# Side-chain swaps in a nanobody against a Nitrincola DUF7352 protein

The starting design is a 122-residue nanobody modelled against strands and loops of a DUF7352 domain-containing protein from Nitrincola.

Target sequence, possibly one domain of the protein: MKTIRQVTLDAHKPVNELLLREGYRIVKTEFSLLNQSIVAWIEEPLRADLPLLPCFLKVIENSQPVPLVYEYVSSAFNPFESKAVHLFKVPESVARAEPTTLSAVA

Starting nanobody: DVQLVESGGGSVQAGGSLRLSCAASGRSISEFHMAWFRQAPGKEREFVVAIQRSLNETSYADSVKGRFTISVDNAKDTVYLQMNSLKPEDTAVYYCAAFRWDQVVPKPYFYWGLGTQVTVSS

Numbering is sequential along each chain, not by antibody convention. All structures and effects described here are computed, and none is measured experimentally.

The binder's CDR2 lies along target residues Glu30 to Leu34 and reaches Val39 and Trp41. Its CDR3 covers target Phe77, Pro79 and Phe80, and its framework residues Phe37 and Phe47 also meet Phe80. Each step makes one swap in the running best.

## Step 1: S54H

Binder Ser54, in CDR2, hydrogen-bonds to target Glu30. With histidine here, computed binding goes down. The variant cannot be placed reliably, but the ring may be too large to reproduce the hydroxyl's bond.

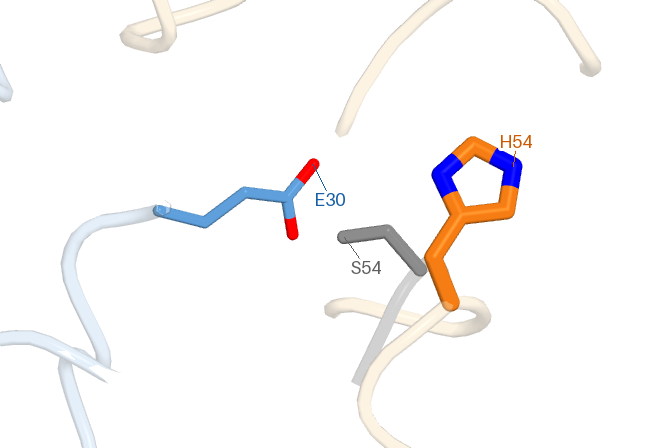
S54H beside target Glu30, with the old side chain gray, the new one orange and target residues blue. These views use one predicted model apiece and draw its polar contacts as dashes; a bond that most other predictions lack is treated as absent in the text.

## Step 2: Q52D

In CDR2, Gln52 hydrogen-bonds to target Glu30 and the backbone of Phe31 and Leu33. Aspartate ranks far worse, leaving the binding geometry uncertain. Shorter and lacking a donor, it probably loses these bonds while repelling Glu30.

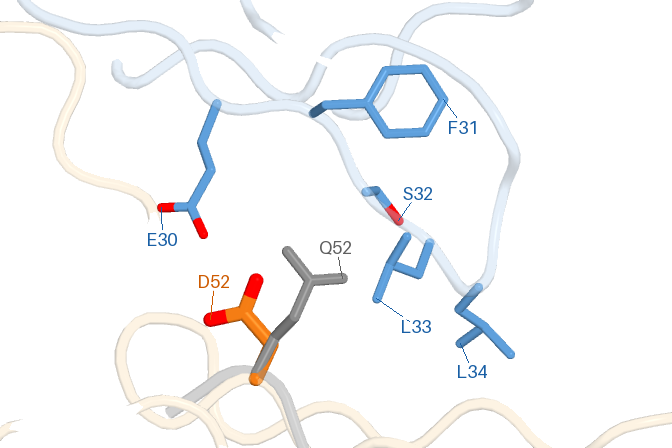
Q52D overlaid on the earlier pose, with target Glu30 through Leu34.

## Step 3: P106L

Pro106 in CDR3 only grazes target Phe77. Leucine comes out ahead in the prediction and joins the running best. It brushes target Tyr72 and Ser75, while binder Trp101 gains packing and a backbone hydrogen bond at Ser75. Binder Pro108 and Phe110 release target Pro79 and Phe80, respectively. The benefit may come from letting the loop resettle without proline's constraint.

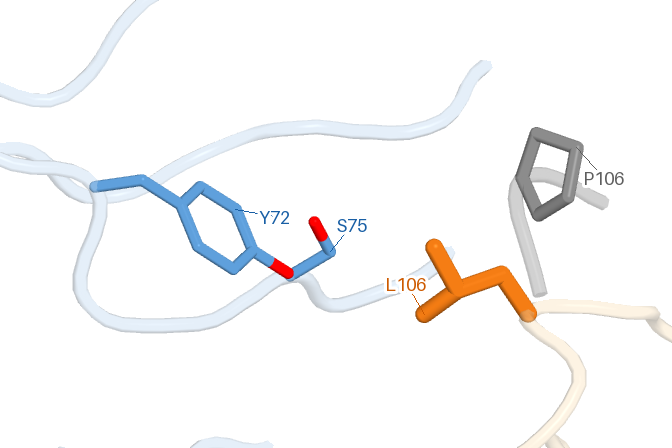
P106L near target Tyr72 and Ser75, with the old binder overlaid on the new pose.

## Step 4: Q52Y

Tyrosine replaces binder Gln52, which bonds to the backbone of target Phe31 and Leu33. The swap is predicted to weaken binding greatly, and no dependable pose emerges. A bulky ring presumably cannot match the amide's fit against the backbone.

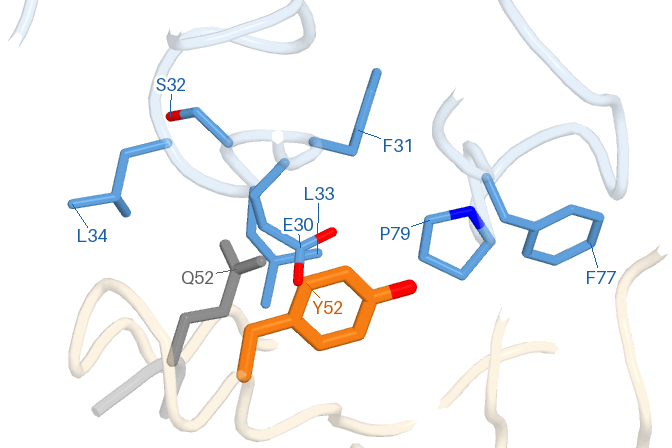
Q52Y with target Glu30 through Leu34, Phe77 and Pro79.

## Step 5: E57I

Glu57 of CDR2 hydrogen-bonds to target Ser32 and Asn35 and rests against Leu34. Computed binding goes down sharply with isoleucine. Its placement is unresolved, but a hydrocarbon side chain cannot form either bond, which likely contributes.

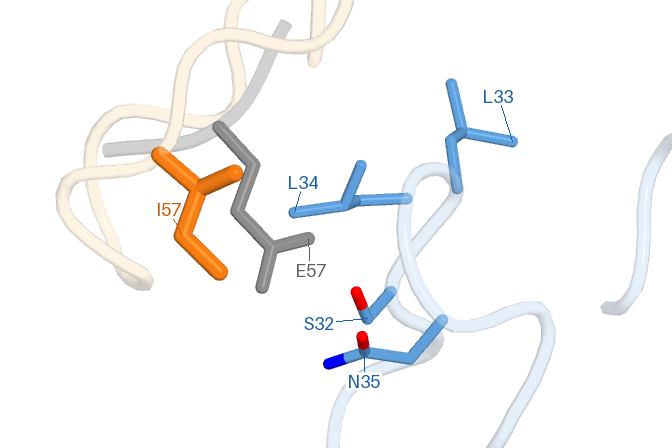
E57I beside target Ser32 through Asn35.

## Step 6: L55F

Leu55 in CDR2 nestles among target Glu30, Ser32, Val39 and Trp41. Phenylalanine comes out far behind in the prediction, without a trustworthy pose. Both residues are hydrophobic, so size or shape is the likely problem.

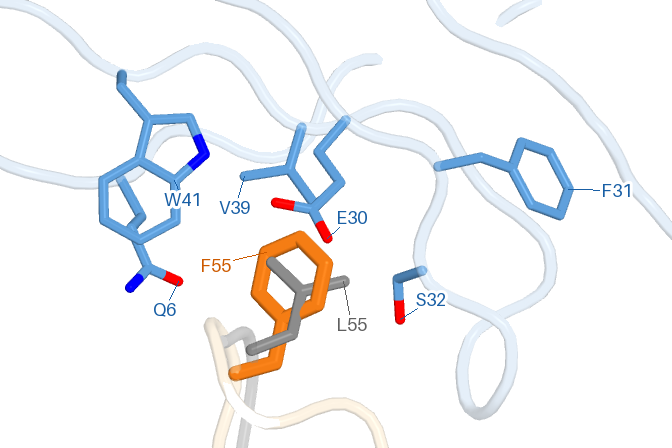
L55F among target residues including Glu30, Ser32, Val39 and Trp41.

## Step 7: H33I

Binder His33, in CDR1, hydrogen-bonds to target Glu30. Isoleucine is predicted to strengthen binding and is carried forward. It lies against target Leu33, and binder Gln52 regains its bond to Glu30. The design thus appears to add a hydrophobic contact while keeping that carboxylate paired.

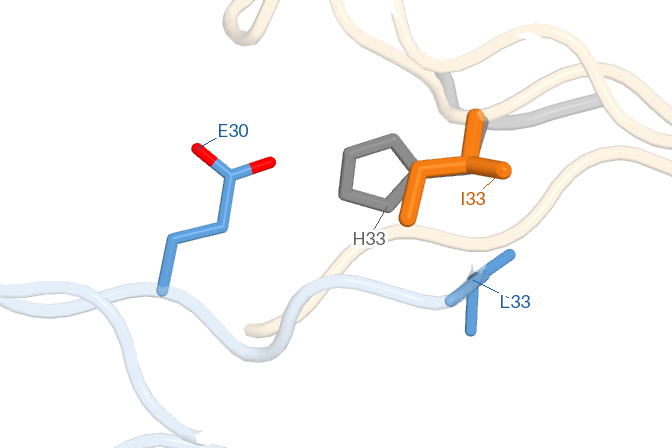
H33I with target Glu30 and Leu33.

## Step 8: L55Y

Binder Leu55, still against target Glu30, Ser32, Val39 and Trp41, becomes tyrosine. This ranks far worse than the running best. Tyrosine bonds to target Lys28 and Glu30 but leaves Ser32 and Val39, and binder Ser54 and Glu57 lose their bonds to Glu30 and Asn35. New bonds here and elsewhere apparently cannot compensate for a poorer fit.

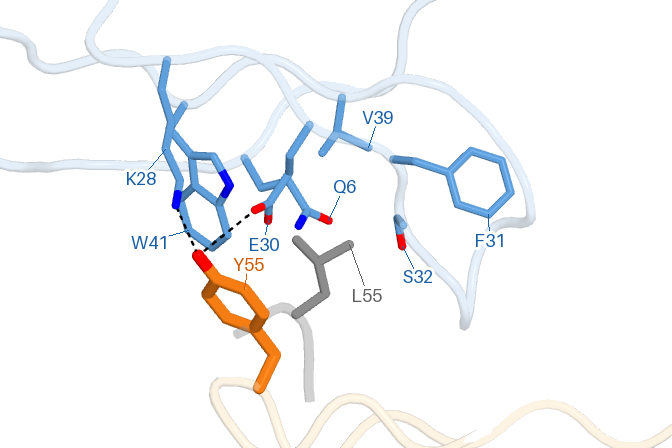
L55Y with target residues including Lys28, Glu30, Val39 and Trp41.

## Step 9: L55A

Alanine shortens binder Leu55 at the same patch around target Val39 and Trp41. Computed binding goes down. Alanine only skims target Gln6 and Glu30, and binder Gln52 and Ser54 both lose their Glu30 bonds. Together with the aromatic swaps, this suggests a site suited to a medium aliphatic side chain.

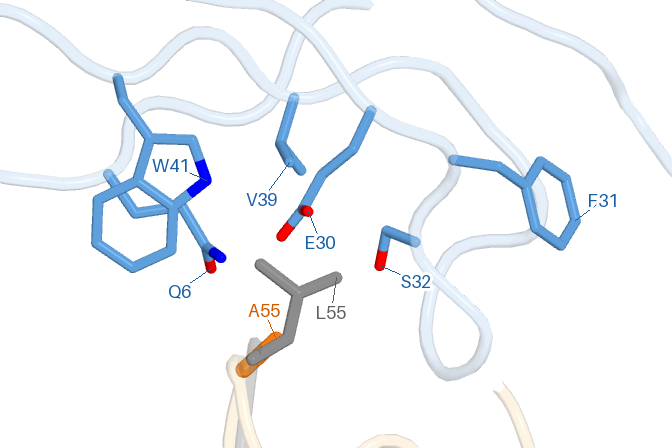
L55A with target residues including Gln6, Glu30, Val39 and Trp41.

## Step 10: E57K

Lysine reverses the charge of binder Glu57, which bonds to target Ser32 and Asn35 and contacts Leu34. The variant comes out behind in the prediction. Only the Leu34 contact survives, suggesting, as isoleucine does, that the position needs a hydrogen-bond acceptor.

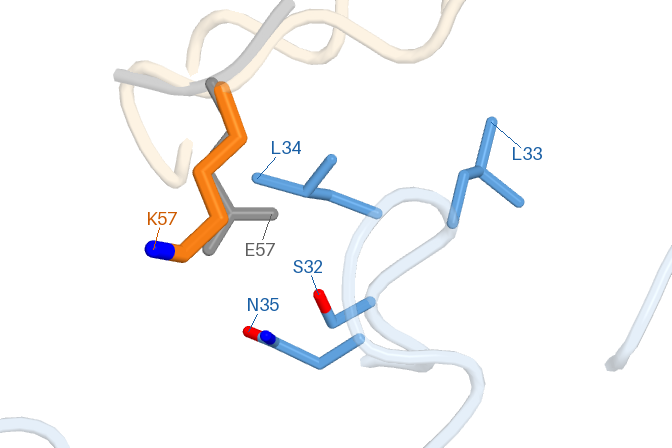
E57K beside target Ser32 through Asn35.

## Step 11: S54T

Threonine adds a methyl group to binder Ser54, a hydrogen-bond partner of target Glu30. The two rank about the same, and serine stays. The bond persists, so a small hydroxyl residue seems sufficient.

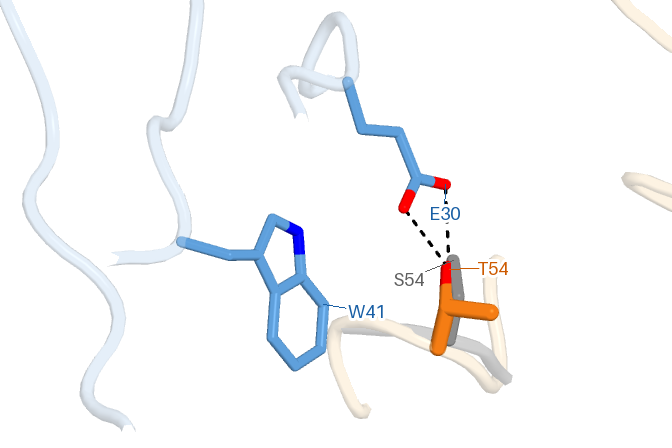
S54T near target Glu30 and Trp41.

## Step 12: F110E

Phe110 in CDR3 lies against target Phe77 and Pro79. With glutamate, computed binding goes up, giving a new running best. Glu110 makes only marginal contact with target Phe77 and Ser82. Elsewhere, binder Ile33, Ala50 and Glu57 gain packing with target Pro79, Leu33 and Ser32, respectively, while CDR2 loses some other contacts, including hydrogen bonds. Removing the ring may let the other loops seat more closely.

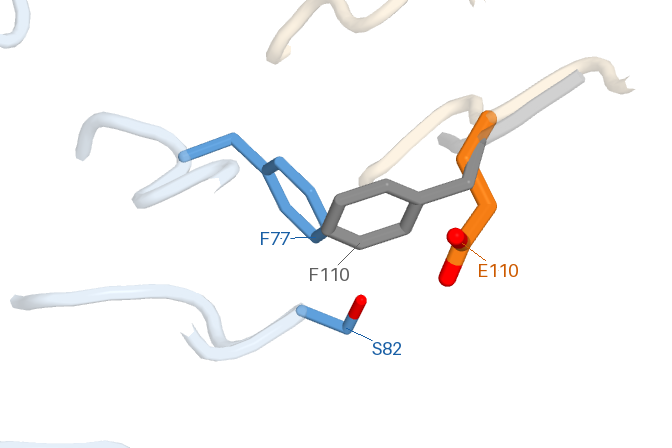
F110E near target Phe77 and Ser82, with the old binder overlaid on the new pose.

## Step 13: P108G

Pro108 of CDR3 leans on target Phe77. Glycine leaves computed binding essentially unchanged, so proline is retained. Glycine scarcely reaches Phe77, but binder Trp101 picks up that contact, perhaps offsetting the loss.

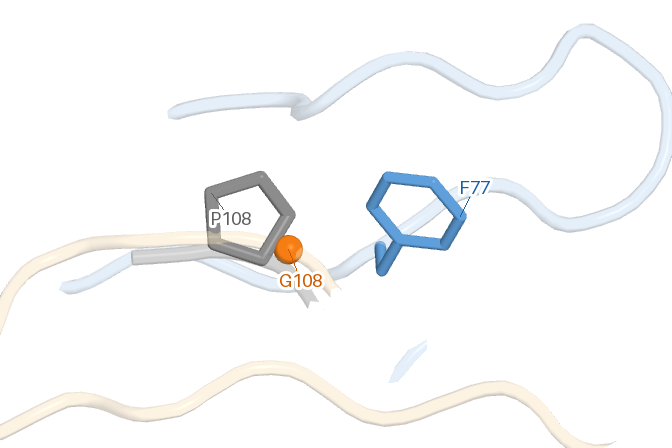
P108G beside target Phe77.

## Step 14: F99Y

In CDR3, Phe99 contacts target Phe77 and Pro79. Tyrosine is predicted to weaken binding substantially. It keeps only Pro79, and among other shifts binder Ile33, Ala50 and Glu57 lose the packing gained in step 12. The hydroxyl may be hard to accommodate in this nonpolar cluster.

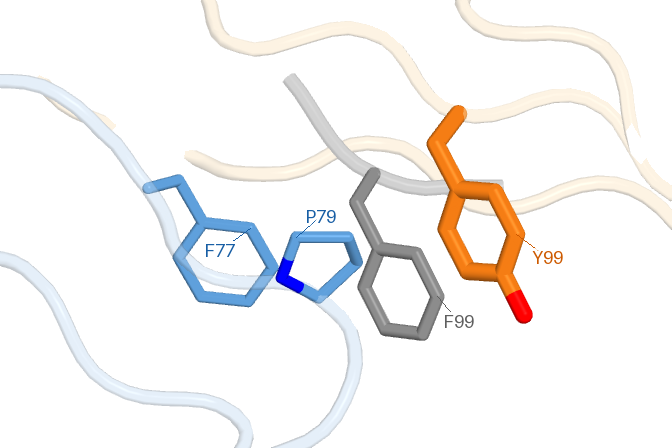
F99Y with target Phe77 and Pro79.

## Step 15: E110P

Binder Glu110 lightly touches target Phe77 and Ser82. Proline ranks worse. It has no persistent target contact, and binder Leu55 loses contact with target Glu30. An indirect effect of the constrained backbone is plausible.

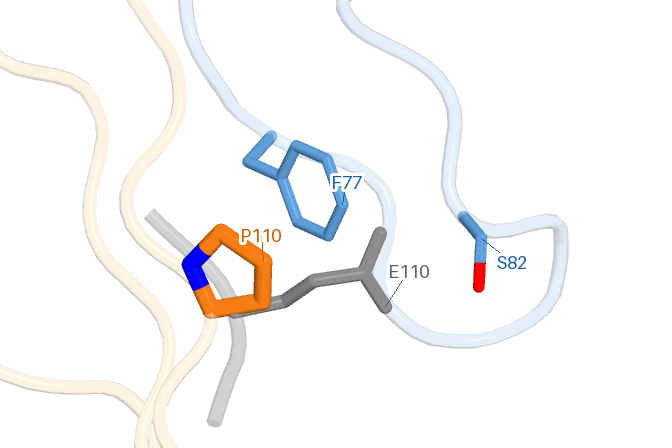
E110P near target Phe77 and Ser82.

## Step 16: F99I

Isoleucine replaces binder Phe99 against target Phe77 and Pro79. It comes out far behind in the prediction. Both contacts remain, but binder Ile33 separates from target Leu33 and Pro79, and binder Ala50 from Leu33. The phenyl ring's shape probably supports this neighbouring packing.

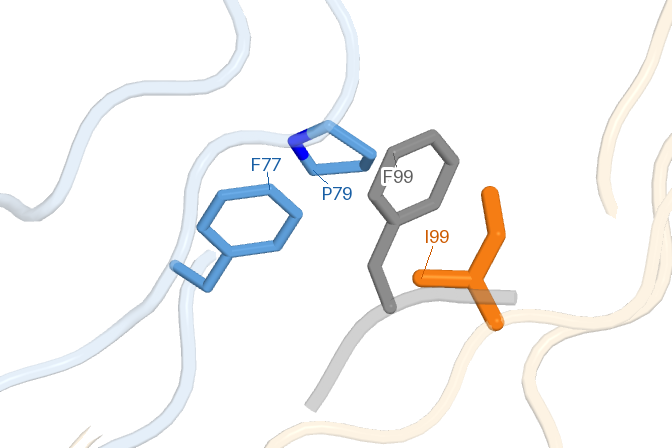
F99I with target Phe77 and Pro79.

## Step 17: I51P

Ile51 in CDR2 has only a glancing contact with target Leu33. Proline sends computed binding steeply down, and the complex cannot be modelled with confidence. It may distort the backbone that positions the binder's adjacent Gln52.

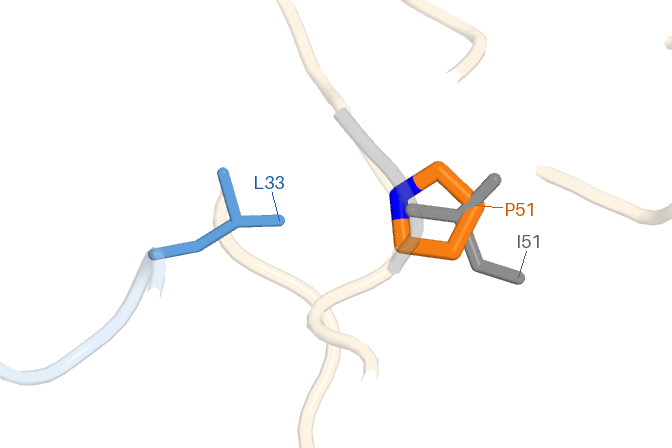
I51P overlaid on the earlier pose, near target Leu33.

## Step 18: Y109L

Tyr109 of CDR3 makes no consistent contact with the target. Leucine ranks about level and is not adopted. It makes no lasting contact either, which likely explains the tolerance.

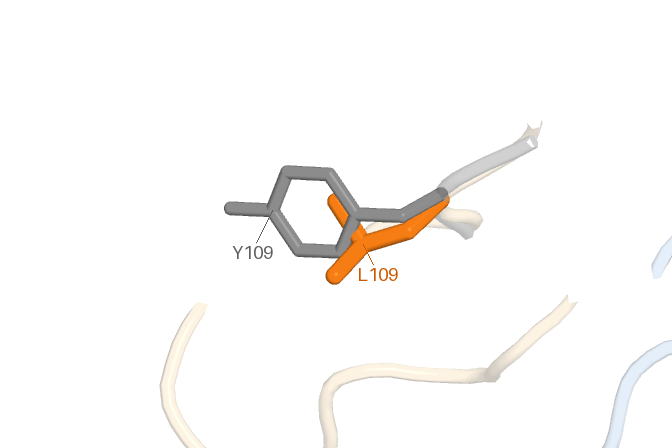
Y109L, with no target residue close enough to draw.

## The final design: H33I/P106L/F110E

The overall best is the design from step 12, which ranks far better than the start and has a confidently predicted interface.

Final sequence: DVQLVESGGGSVQAGGSLRLSCAASGRSISEFIMAWFRQAPGKEREFVVAIQRSLNETSYADSVKGRFTISVDNAKDTVYLQMNSLKPEDTAVYYCAAFRWDQVVLKPYEYWGLGTQVTVSS

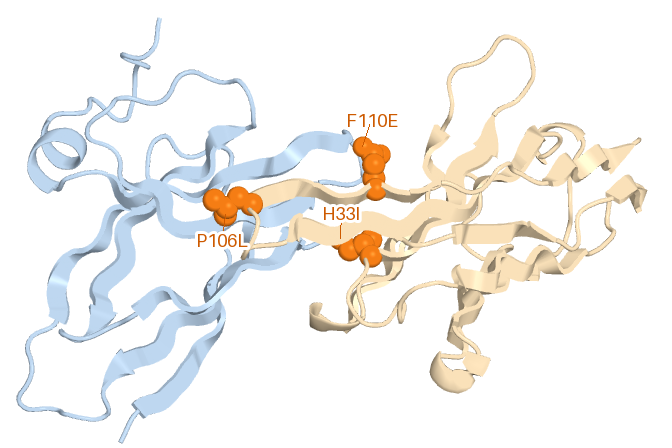
The final complex, with the target pale blue, the binder pale orange and the H33I/P106L/F110E side chains as orange spheres.

## What this target wants from a binder

Along target Glu30 to Leu34, the predictions favor a closely fitted CDR2. Binder Gln52 offers an amide to target Glu30 and the Phe31 backbone, binder Glu57 accepts a bond from target Ser32, and binder Leu55 fits against target Val39 and Trp41. Serine or threonine suits binder position 54.

Around target Leu33, Phe77 and Pro79, they favor nonpolar packing by binder Ile33 and Phe99. They also prefer leucine to proline at binder position 106, beside target Tyr72, and glutamate to phenylalanine or proline at the peripheral position 110. Binder Trp101 and Gln103 engage the target strand around Ser75, and framework Phe47 meets target Phe80, although no swap tests these three.

The predictions disfavor aromatic rings or alanine at binder position 55, aspartate or tyrosine at 52, histidine at 54, loss of the carboxylate at 57, proline at 51, and even conservative replacements for Phe99.